# Minibinder variants against a Teredinibacter turnerae outer membrane protein

The target was an outer membrane beta-barrel protein from Teredinibacter turnerae.

Target sequence: MQVTKIIKFIFLPVALLSMNAFSSEKFVGIDYKYLNYNPVGVHEKISAAAINLEFLFNEYYSTEIYVGSGLNKVNLESELSEIEVDIGLLWGISFKAQYPVSDRFSLYAKAGYNEVTGRAEALDYNISSTDTESDQLYGLGFSFEIKKNNQLYIEYASYIHDSQIEFDGVSIGYKYKI

Starting minibinder: SEEKRRKLKKILKELKKAHRKAKGAGPKGKEGKERYEDLKLAVWVAKHFINGEPINPVDILFFFMFTEKLLQ

Co-folded model of the target and the binder:
Amino acid sequence: MQVTKIIKFIFLPVALLSMNAFSSEKFVGIDYKYLNYNPVGVHEKISAAAINLEFLFNEYYSTEIYVGSGLNKVNLESELSEIEVDIGLLWGISFKAQYPVSDRFSLYAKAGYNEVTGRAEALDYNISSTDTESDQLYGLGFSFEIKKNNQLYIEYASYIHDSQIEFDGVSIGYKYKI
Amino acid sequence: SEEKRRKLKKILKELKKAHRKAKGAGPKGKEGKERYEDLKLAVWVAKHFINGEPINPVDILFFFMFTEKLLQ
């Protein structure tokens, strides 16, 4: 186990305890993500599902953690091999600011950090590899309170944007106040 | 398969040839420098495949999806 993995494993529980201790309201959520996965400009779509915990400090500001996984594999054809691509584990932490438009509707923005595990396999050669990429997380979204303690949301977020990978897309989800 | 491995070695030879030609001519402009770096990466990936050395997923995808374009 790498030292960086041990550090993340220890500090994540401490961060969760701190966010819980300083927040007034908490939400748990689940979402479906429809994502552009464009490693080296390949332009594929991948679905994912995630759960999240949101810790509100006041009516405007919160922190959020999410953890999710890819739901499907994509097969790409090339002259030399069929390539299979998917996303494994993804997780992140973000700061979120929301702006009430009305009693039931809010716009929000978030910024943070996340890690995404990708896999590719050259099927004709039985060669497979996985690696984890990290980047700043940015998101914009809209939430609607359907009834007390129950919200729907739609979000566009960029998870990875670097010279090799573009990973971004739309999520639709549901949150419940706990 | 042995046939796929022989094809890969042939492609490595062609990539090396294209890389040397691009280096010798002096890559020009943004597009020329990008092609030179892409050829360098493709040669590197092909060598790693042949030698059984580790390759990350993005490099696998790059090599298989774009090598034919680089050789044109």

All structures and binding effects described here were predicted by computation, and none was measured in an experiment.

## L to I at position 61

Applied to the starting design, L to I at position 61 was predicted to favor binding. In the binder's third helix, L61 had rested against target P39, I83 and V85. I61 kept P39 and V85 but exchanged I83 for A120. The two side chains are the same size, so branching closer to the backbone probably suited the shape of this hydrophobic patch. The mutation was carried forward.

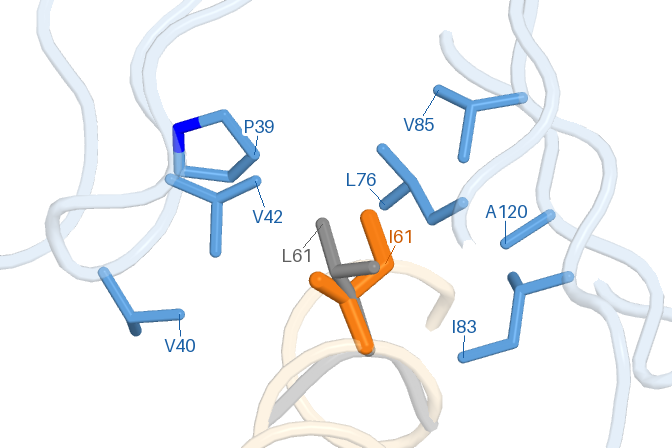
L to I at position 61, with the old side chain in gray, the new one in orange, and target residues including P39, I83, V85 and A120 in blue. In every panel, a dashed line is a polar contact in that particular model; a bond that most other predictions lack is treated as absent in the text.

## I to A at position 61

With I to A at position 61, predicted affinity fell far below that of the best design so far. The binder could not be placed reliably on the target, so its new contacts were unknown. A lone methyl group was probably too small to fill the space against target P39, V85 and A120. I61 stayed.

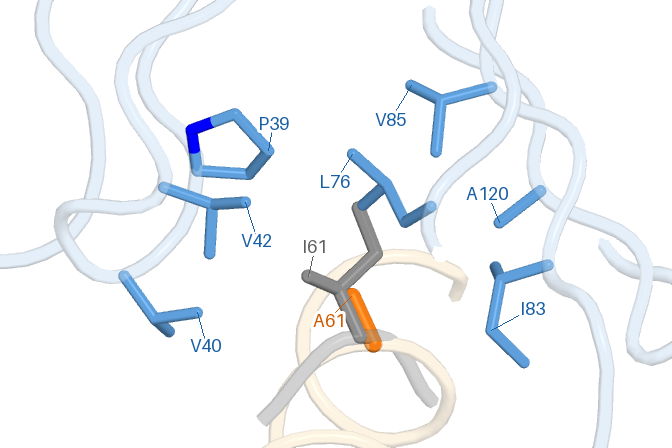
I to A at position 61, shown with target residues including P39, V85 and A120.

## K to H at position 4 and E to D at position 68

In the variant with K to H at position 4 and E to D at position 68, the binder's modelled hold on the target was essentially unchanged. H4, in the first helix, added a hydrogen bond to the backbone of target D124. In the third helix, the shorter D68 avoided the close approach of like charges between E68 and target E79, and hydrogen-bonded to target S78 and the E79 backbone. Packing shifted elsewhere, with losses at target V42, L76 and A120 that may have offset these gains. Neither mutation was kept.

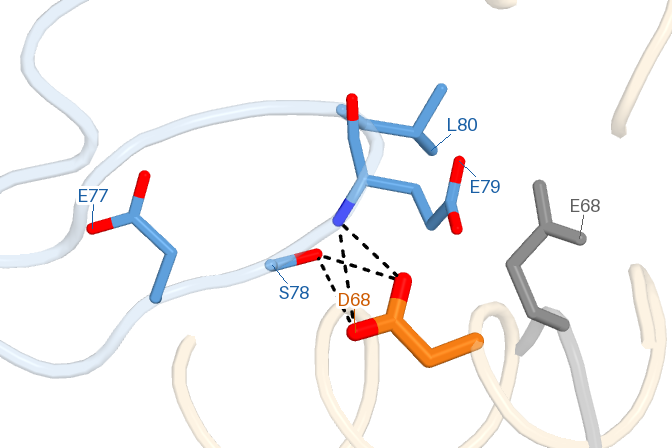
E to D at position 68, beside target E77, S78, E79 and L80.

## K to E at position 7

K to E at position 7 favored binding in the prediction. K7, in the first helix, had only grazed target E79 and L80, whereas E7 hydrogen-bonded to target Y125. A carboxylate is a good acceptor for a tyrosine hydroxyl, which likely explained the gain. E7 was carried forward.

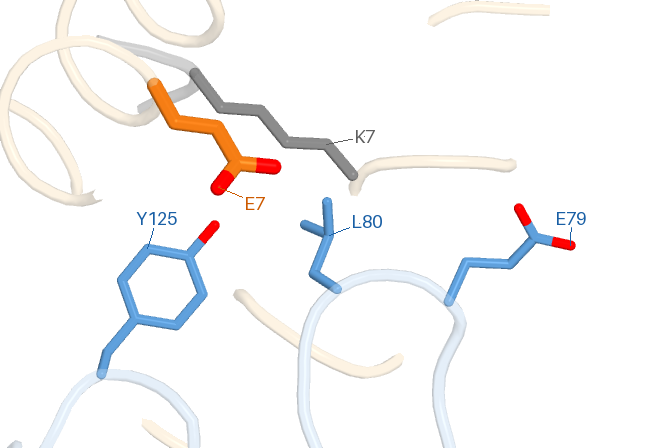
K to E at position 7, with target E79, L80 and Y125.

## K to N at position 4 and L to R at position 41

With K to N at position 4 and L to R at position 41, computed affinity rose above that of the best design so far. N4 stayed against target Y125 and gained a hydrogen bond to the target's D124 backbone. In the second helix, L41 had made no lasting contact, while the longer, polar R41 reached target Q164 with a hydrogen bond. This variant alone could not separate the two effects, and both mutations were kept.

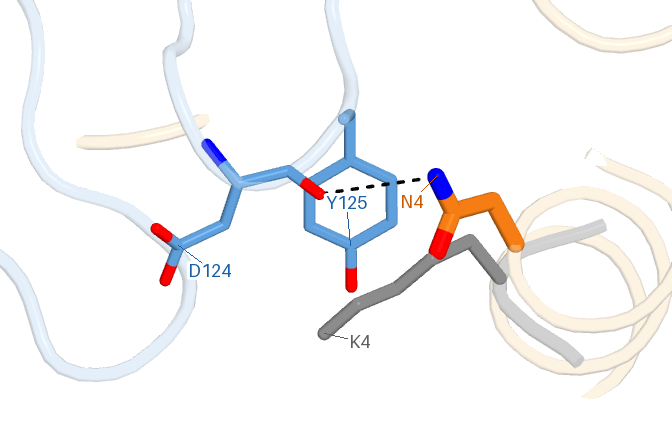
K to N at position 4, next to target D124 and Y125.

## E to F at position 7

After E to F at position 7, the binder's predicted hold was weaker. F7 lay against target L80 and Y125 but could not make the hydrogen bond that E7 had made to Y125. That polar link appeared to be worth more than added hydrophobic contact, and E7 stayed.

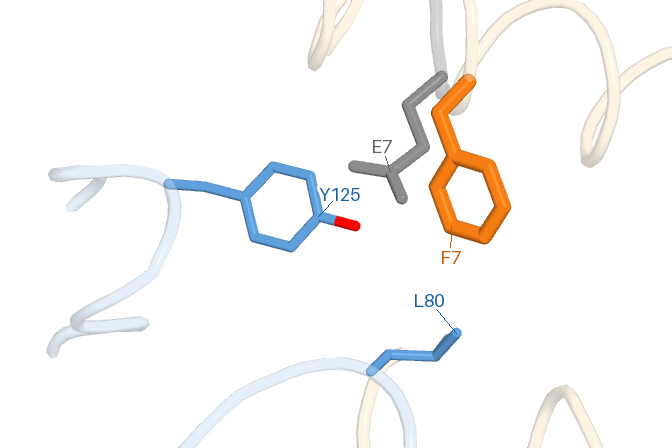
E to F at position 7, with target L80 and Y125.

## E to N at position 68

Applied to the best design so far, E to N at position 68 was predicted to be binding-neutral. N68 kept the contact with target E79, added a hydrogen bond to it and also touched target L80. Removing a negative charge beside E79 might have helped, but polar groups can often bond about as well to water as to each other, which may have limited the benefit. E68 was retained.

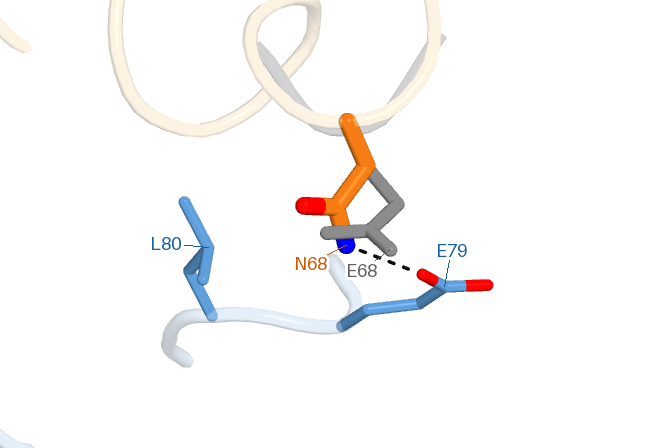
E to N at position 68, alongside target E79 and L80.

## F to I at position 66

F to I at position 66 decreased predicted affinity. From the third helix, F66 had covered target loop residues V40 and V42, while I66 made no consistent contact. Isoleucine, though hydrophobic, probably lacked the reach of the ring. The mutation was dropped.

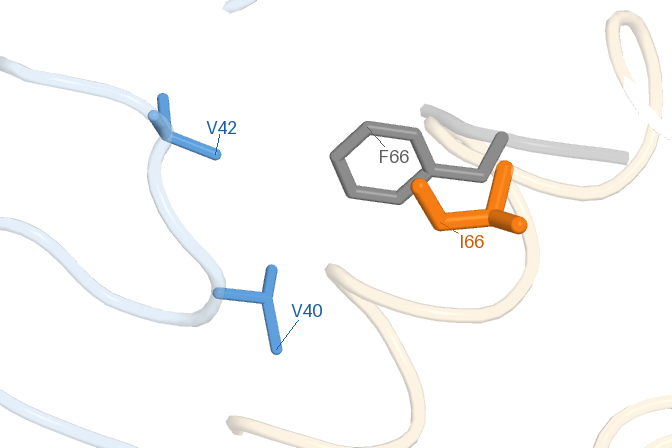
F to I at position 66, with target V40 and V42.

## V to L at position 58

In the variant with V to L at position 58, the modelled hold was about the same. V58, in the third helix, had touched target I165, and the larger L58 also reached target P39, V40 and Q164. Binder I61 gained contact with V40, but binder F62 and F66 lost it, so the extra bulk seemed mainly to redistribute the packing. V58 stayed.

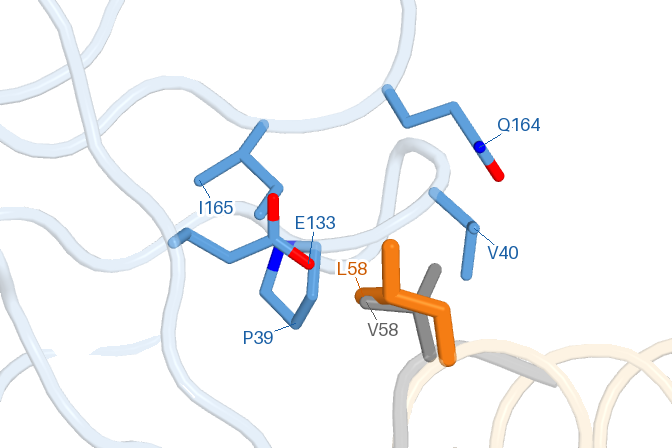
V to L at position 58, among target residues including P39, V40, Q164 and I165.

## N to S at position 4 and I to V at position 60

Together, N to S at position 4 and I to V at position 60 were roughly neutral for predicted binding. S4 stayed against target Y125 but lost the bond to the D124 backbone. In the third helix, V60 kept target A120 and gave up the strand from I127 to S129. These contacts may have been dispensable, or new packing of binder E7 on Y125 and binder F64 on I127 may have compensated. Neither mutation was adopted.

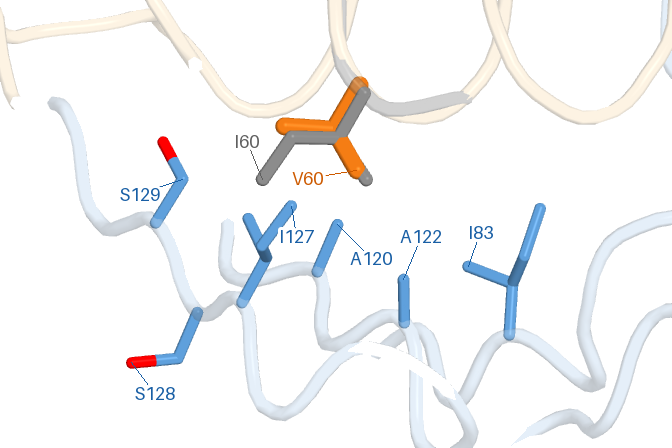
I to V at position 60, with target residues including A120, I127, S128 and S129.

## P to L at position 57 and F to Y at position 63

With P to L at position 57 and F to Y at position 63, computed affinity decreased. At the start of the third helix, P57 had sat across two target strands, G118 to A120 and S129 to D131. L57 made backbone hydrogen bonds to S129 and D131 but no longer packed against S129 or T130, and binder N56, I60 and F62 also lost contacts. Y63, like F63, only brushed target L80. Losing the compact, rigid proline was a plausible cause, although it was not tested alone. Both mutations were dropped.

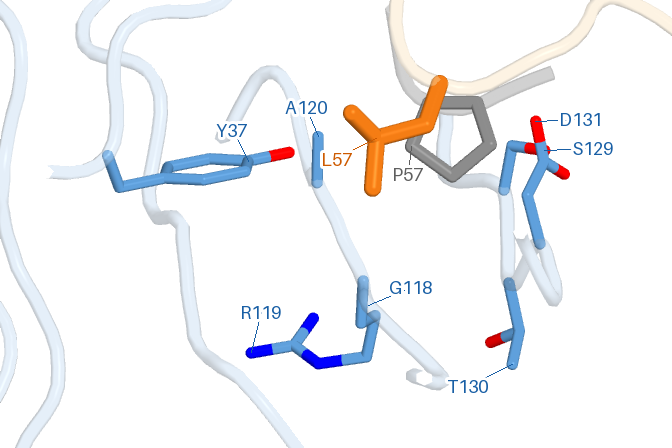
P to L at position 57, shown with target residues including G118 to A120 and S129 to D131.

## I to V at position 55 and N to T at position 56

In the variant with I to V at position 55 and N to T at position 56, the predicted hold was stronger. Both residues lay in the loop before the third helix. V55 preserved the backbone hydrogen bond to target S129, while T56 made less contact with target D131 than N56 had. Farther away, binder E7 gained packing against target Y125. The local contacts did not explain the improvement. Both mutations were carried forward.

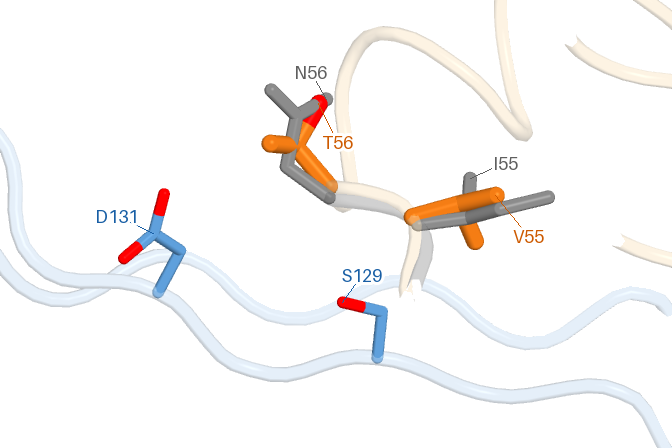
I to V at position 55 and N to T at position 56, beside target S129 and D131.

## L to S at position 8 and F to Y at position 66

Applied to the best design so far, L to S at position 8 with F to Y at position 66 was predicted to disfavor binding. L8, in the first helix, had leaned on target Y125, which the small, polar S8 hardly reached. Y66 traded target V42 for V40 and hydrogen-bonded to the V40 backbone. Either loss of hydrophobic contact could have been responsible, and neither mutation was kept.

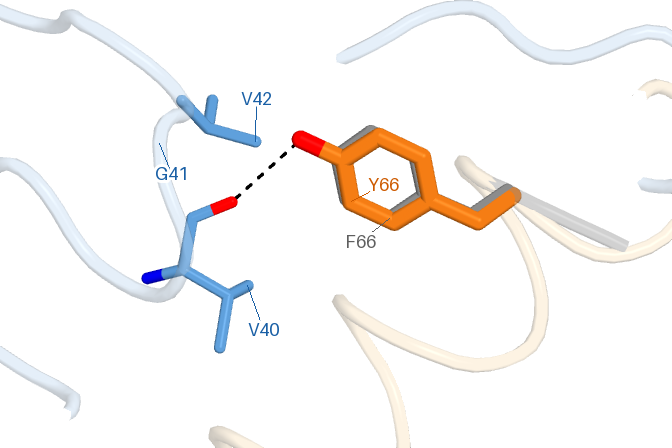
F to Y at position 66, with target V40, G41 and V42.

## F to H at position 66

With F to H at position 66, predicted affinity roughly matched that of the best design so far. H66 left target V42 and hydrogen-bonded to the backbone of target V40, while binder M65 picked up the V42 contact. Because Y66 had made a similar bond, this hinted that S8 contributed to the previous decline, though tyrosine's greater size could also have mattered. F66 stayed.

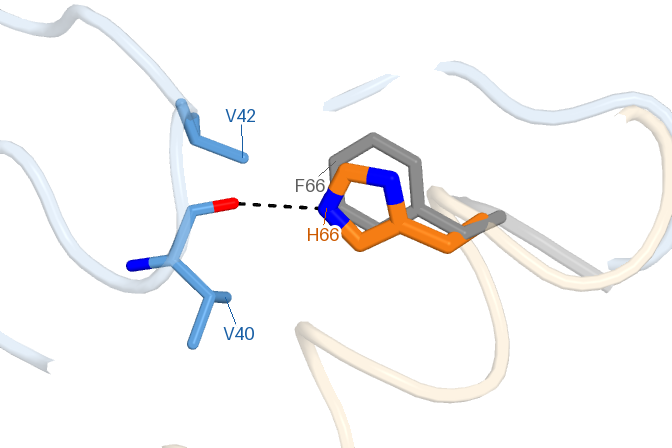
F to H at position 66, near target V40 and V42.

## N to K at position 4

When N to K at position 4 restored the starting residue, the modelled hold was effectively unchanged. K4 still touched target Y125, but the bond to the target's D124 backbone was lost, as was the packing of binder E7 on Y125. The bond therefore seemed to add little, pointing to R41 as the likelier source of the gain when N4 and R41 entered together. N4 was retained.

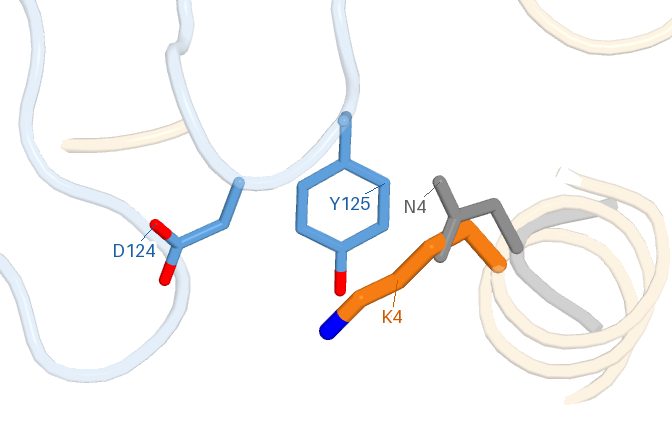
N to K at position 4, with target D124 and Y125.

## F to Y at position 62

F to Y at position 62 strongly disfavored predicted binding. F62, in the third helix, had only skimmed target V40, and Y62 made fuller contact with it, so the contacts did not account for the loss. One possibility was that the added hydroxyl was poorly accommodated in nonpolar surroundings. F62 stayed.

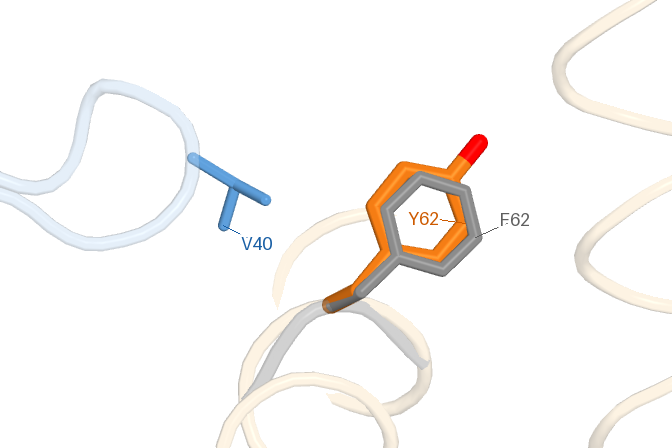
F to Y at position 62, next to target V40.

## N to L at position 4 and F to V at position 64

With N to L at position 4 and F to V at position 64, computed affinity dropped steeply. L4 kept target Y125 but lost the D124 bond. In the third helix, F64 had nestled among target L80, S81, I83, A122 and Y125. V64 retained the backbone hydrogen bond to target S78 but packed only against S81 and I83, and binder I11 lost L80. Since position 4 had tolerated other residues, removal of the large ring was the more likely cause, although it was not isolated. Both mutations were dropped.

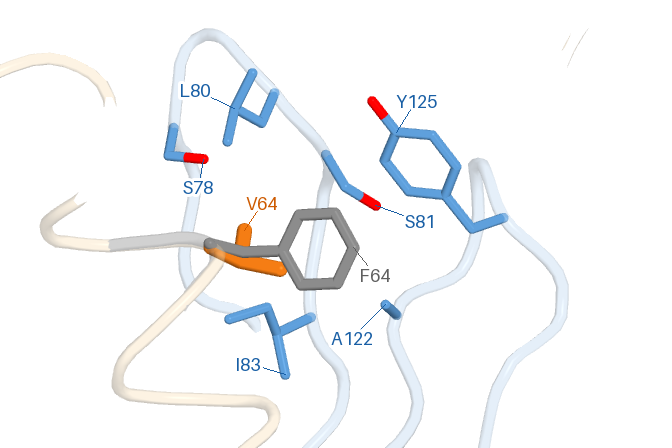
F to V at position 64, among target S78, L80, S81, I83, A122 and Y125.

## E to A at position 7 and F to I at position 62

In the variant with E to A at position 7 and F to I at position 62, the predicted hold was much weaker. A7 lost the hydrogen bond to target Y125, while I62 made more contact with target V40 than F62 had. Binder N4 moved its bond from the backbone of target D124 to that of Y125, and binder R41 lost its bond to target Q164. Both mutated positions had been sensitive on their own, so either could have contributed. Neither mutation was kept.

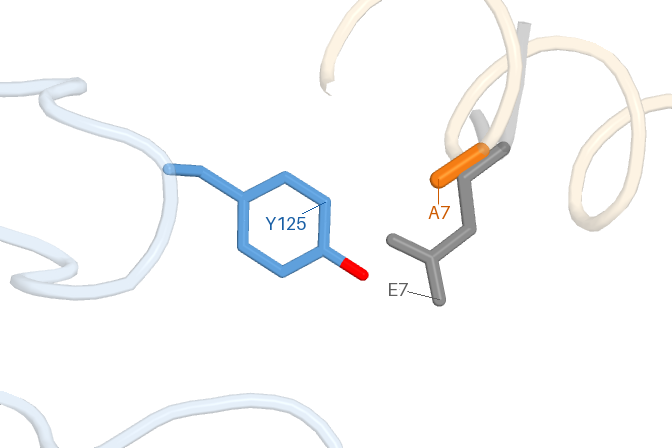
E to A at position 7, with target Y125.

## The final design and what the target favored

The best design overall combined K to N at position 4, K to E at position 7, L to R at position 41, I to V at position 55, N to T at position 56 and L to I at position 61. It was predicted to bind far better than the starting design, and its interface was modelled with confidence.

Final minibinder: SEENRRELKKILKELKKAHRKAKGAGPKGKEGKERYEDLKRAVWVAKHFINGEPVTPVDIIFFFMFTEKLLQ

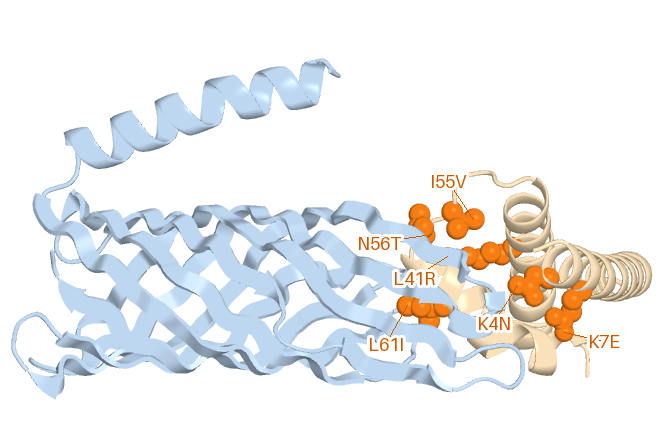
The whole final complex, with the target in pale blue, the binder in pale orange and side chains that differ from the start as orange spheres.

The predictions favored a largely hydrophobic third helix fitted to the target's strands and neighboring loops. Its main anchors appeared to be the compact P57 across the strands, the beta-branched I61 against target P39, V85 and A120, and the large aromatic F64 between target L80 and Y125. Phenylalanine was preferred at position 62 despite little direct contact, and position 66 did best with a ring, either F or H.

Around this core, the favored design had hydrogen bonds from E7 to target Y125, from the long, polar R41 to target Q164, and from the V55 backbone to target S129. V55 and T56 were supported only as a pair. Positions 4, 58, 60 and 68 tolerated the substitutions in several variants, and extra hydrogen bonds at 4 or 68 brought no clear benefit.

The predictions argued against alanine at 61, tyrosine at 62, isoleucine at 66 and giving up the hydrogen bond at 7. On the less direct evidence of paired mutations, they also discouraged replacing P57 or shrinking F64 or L8.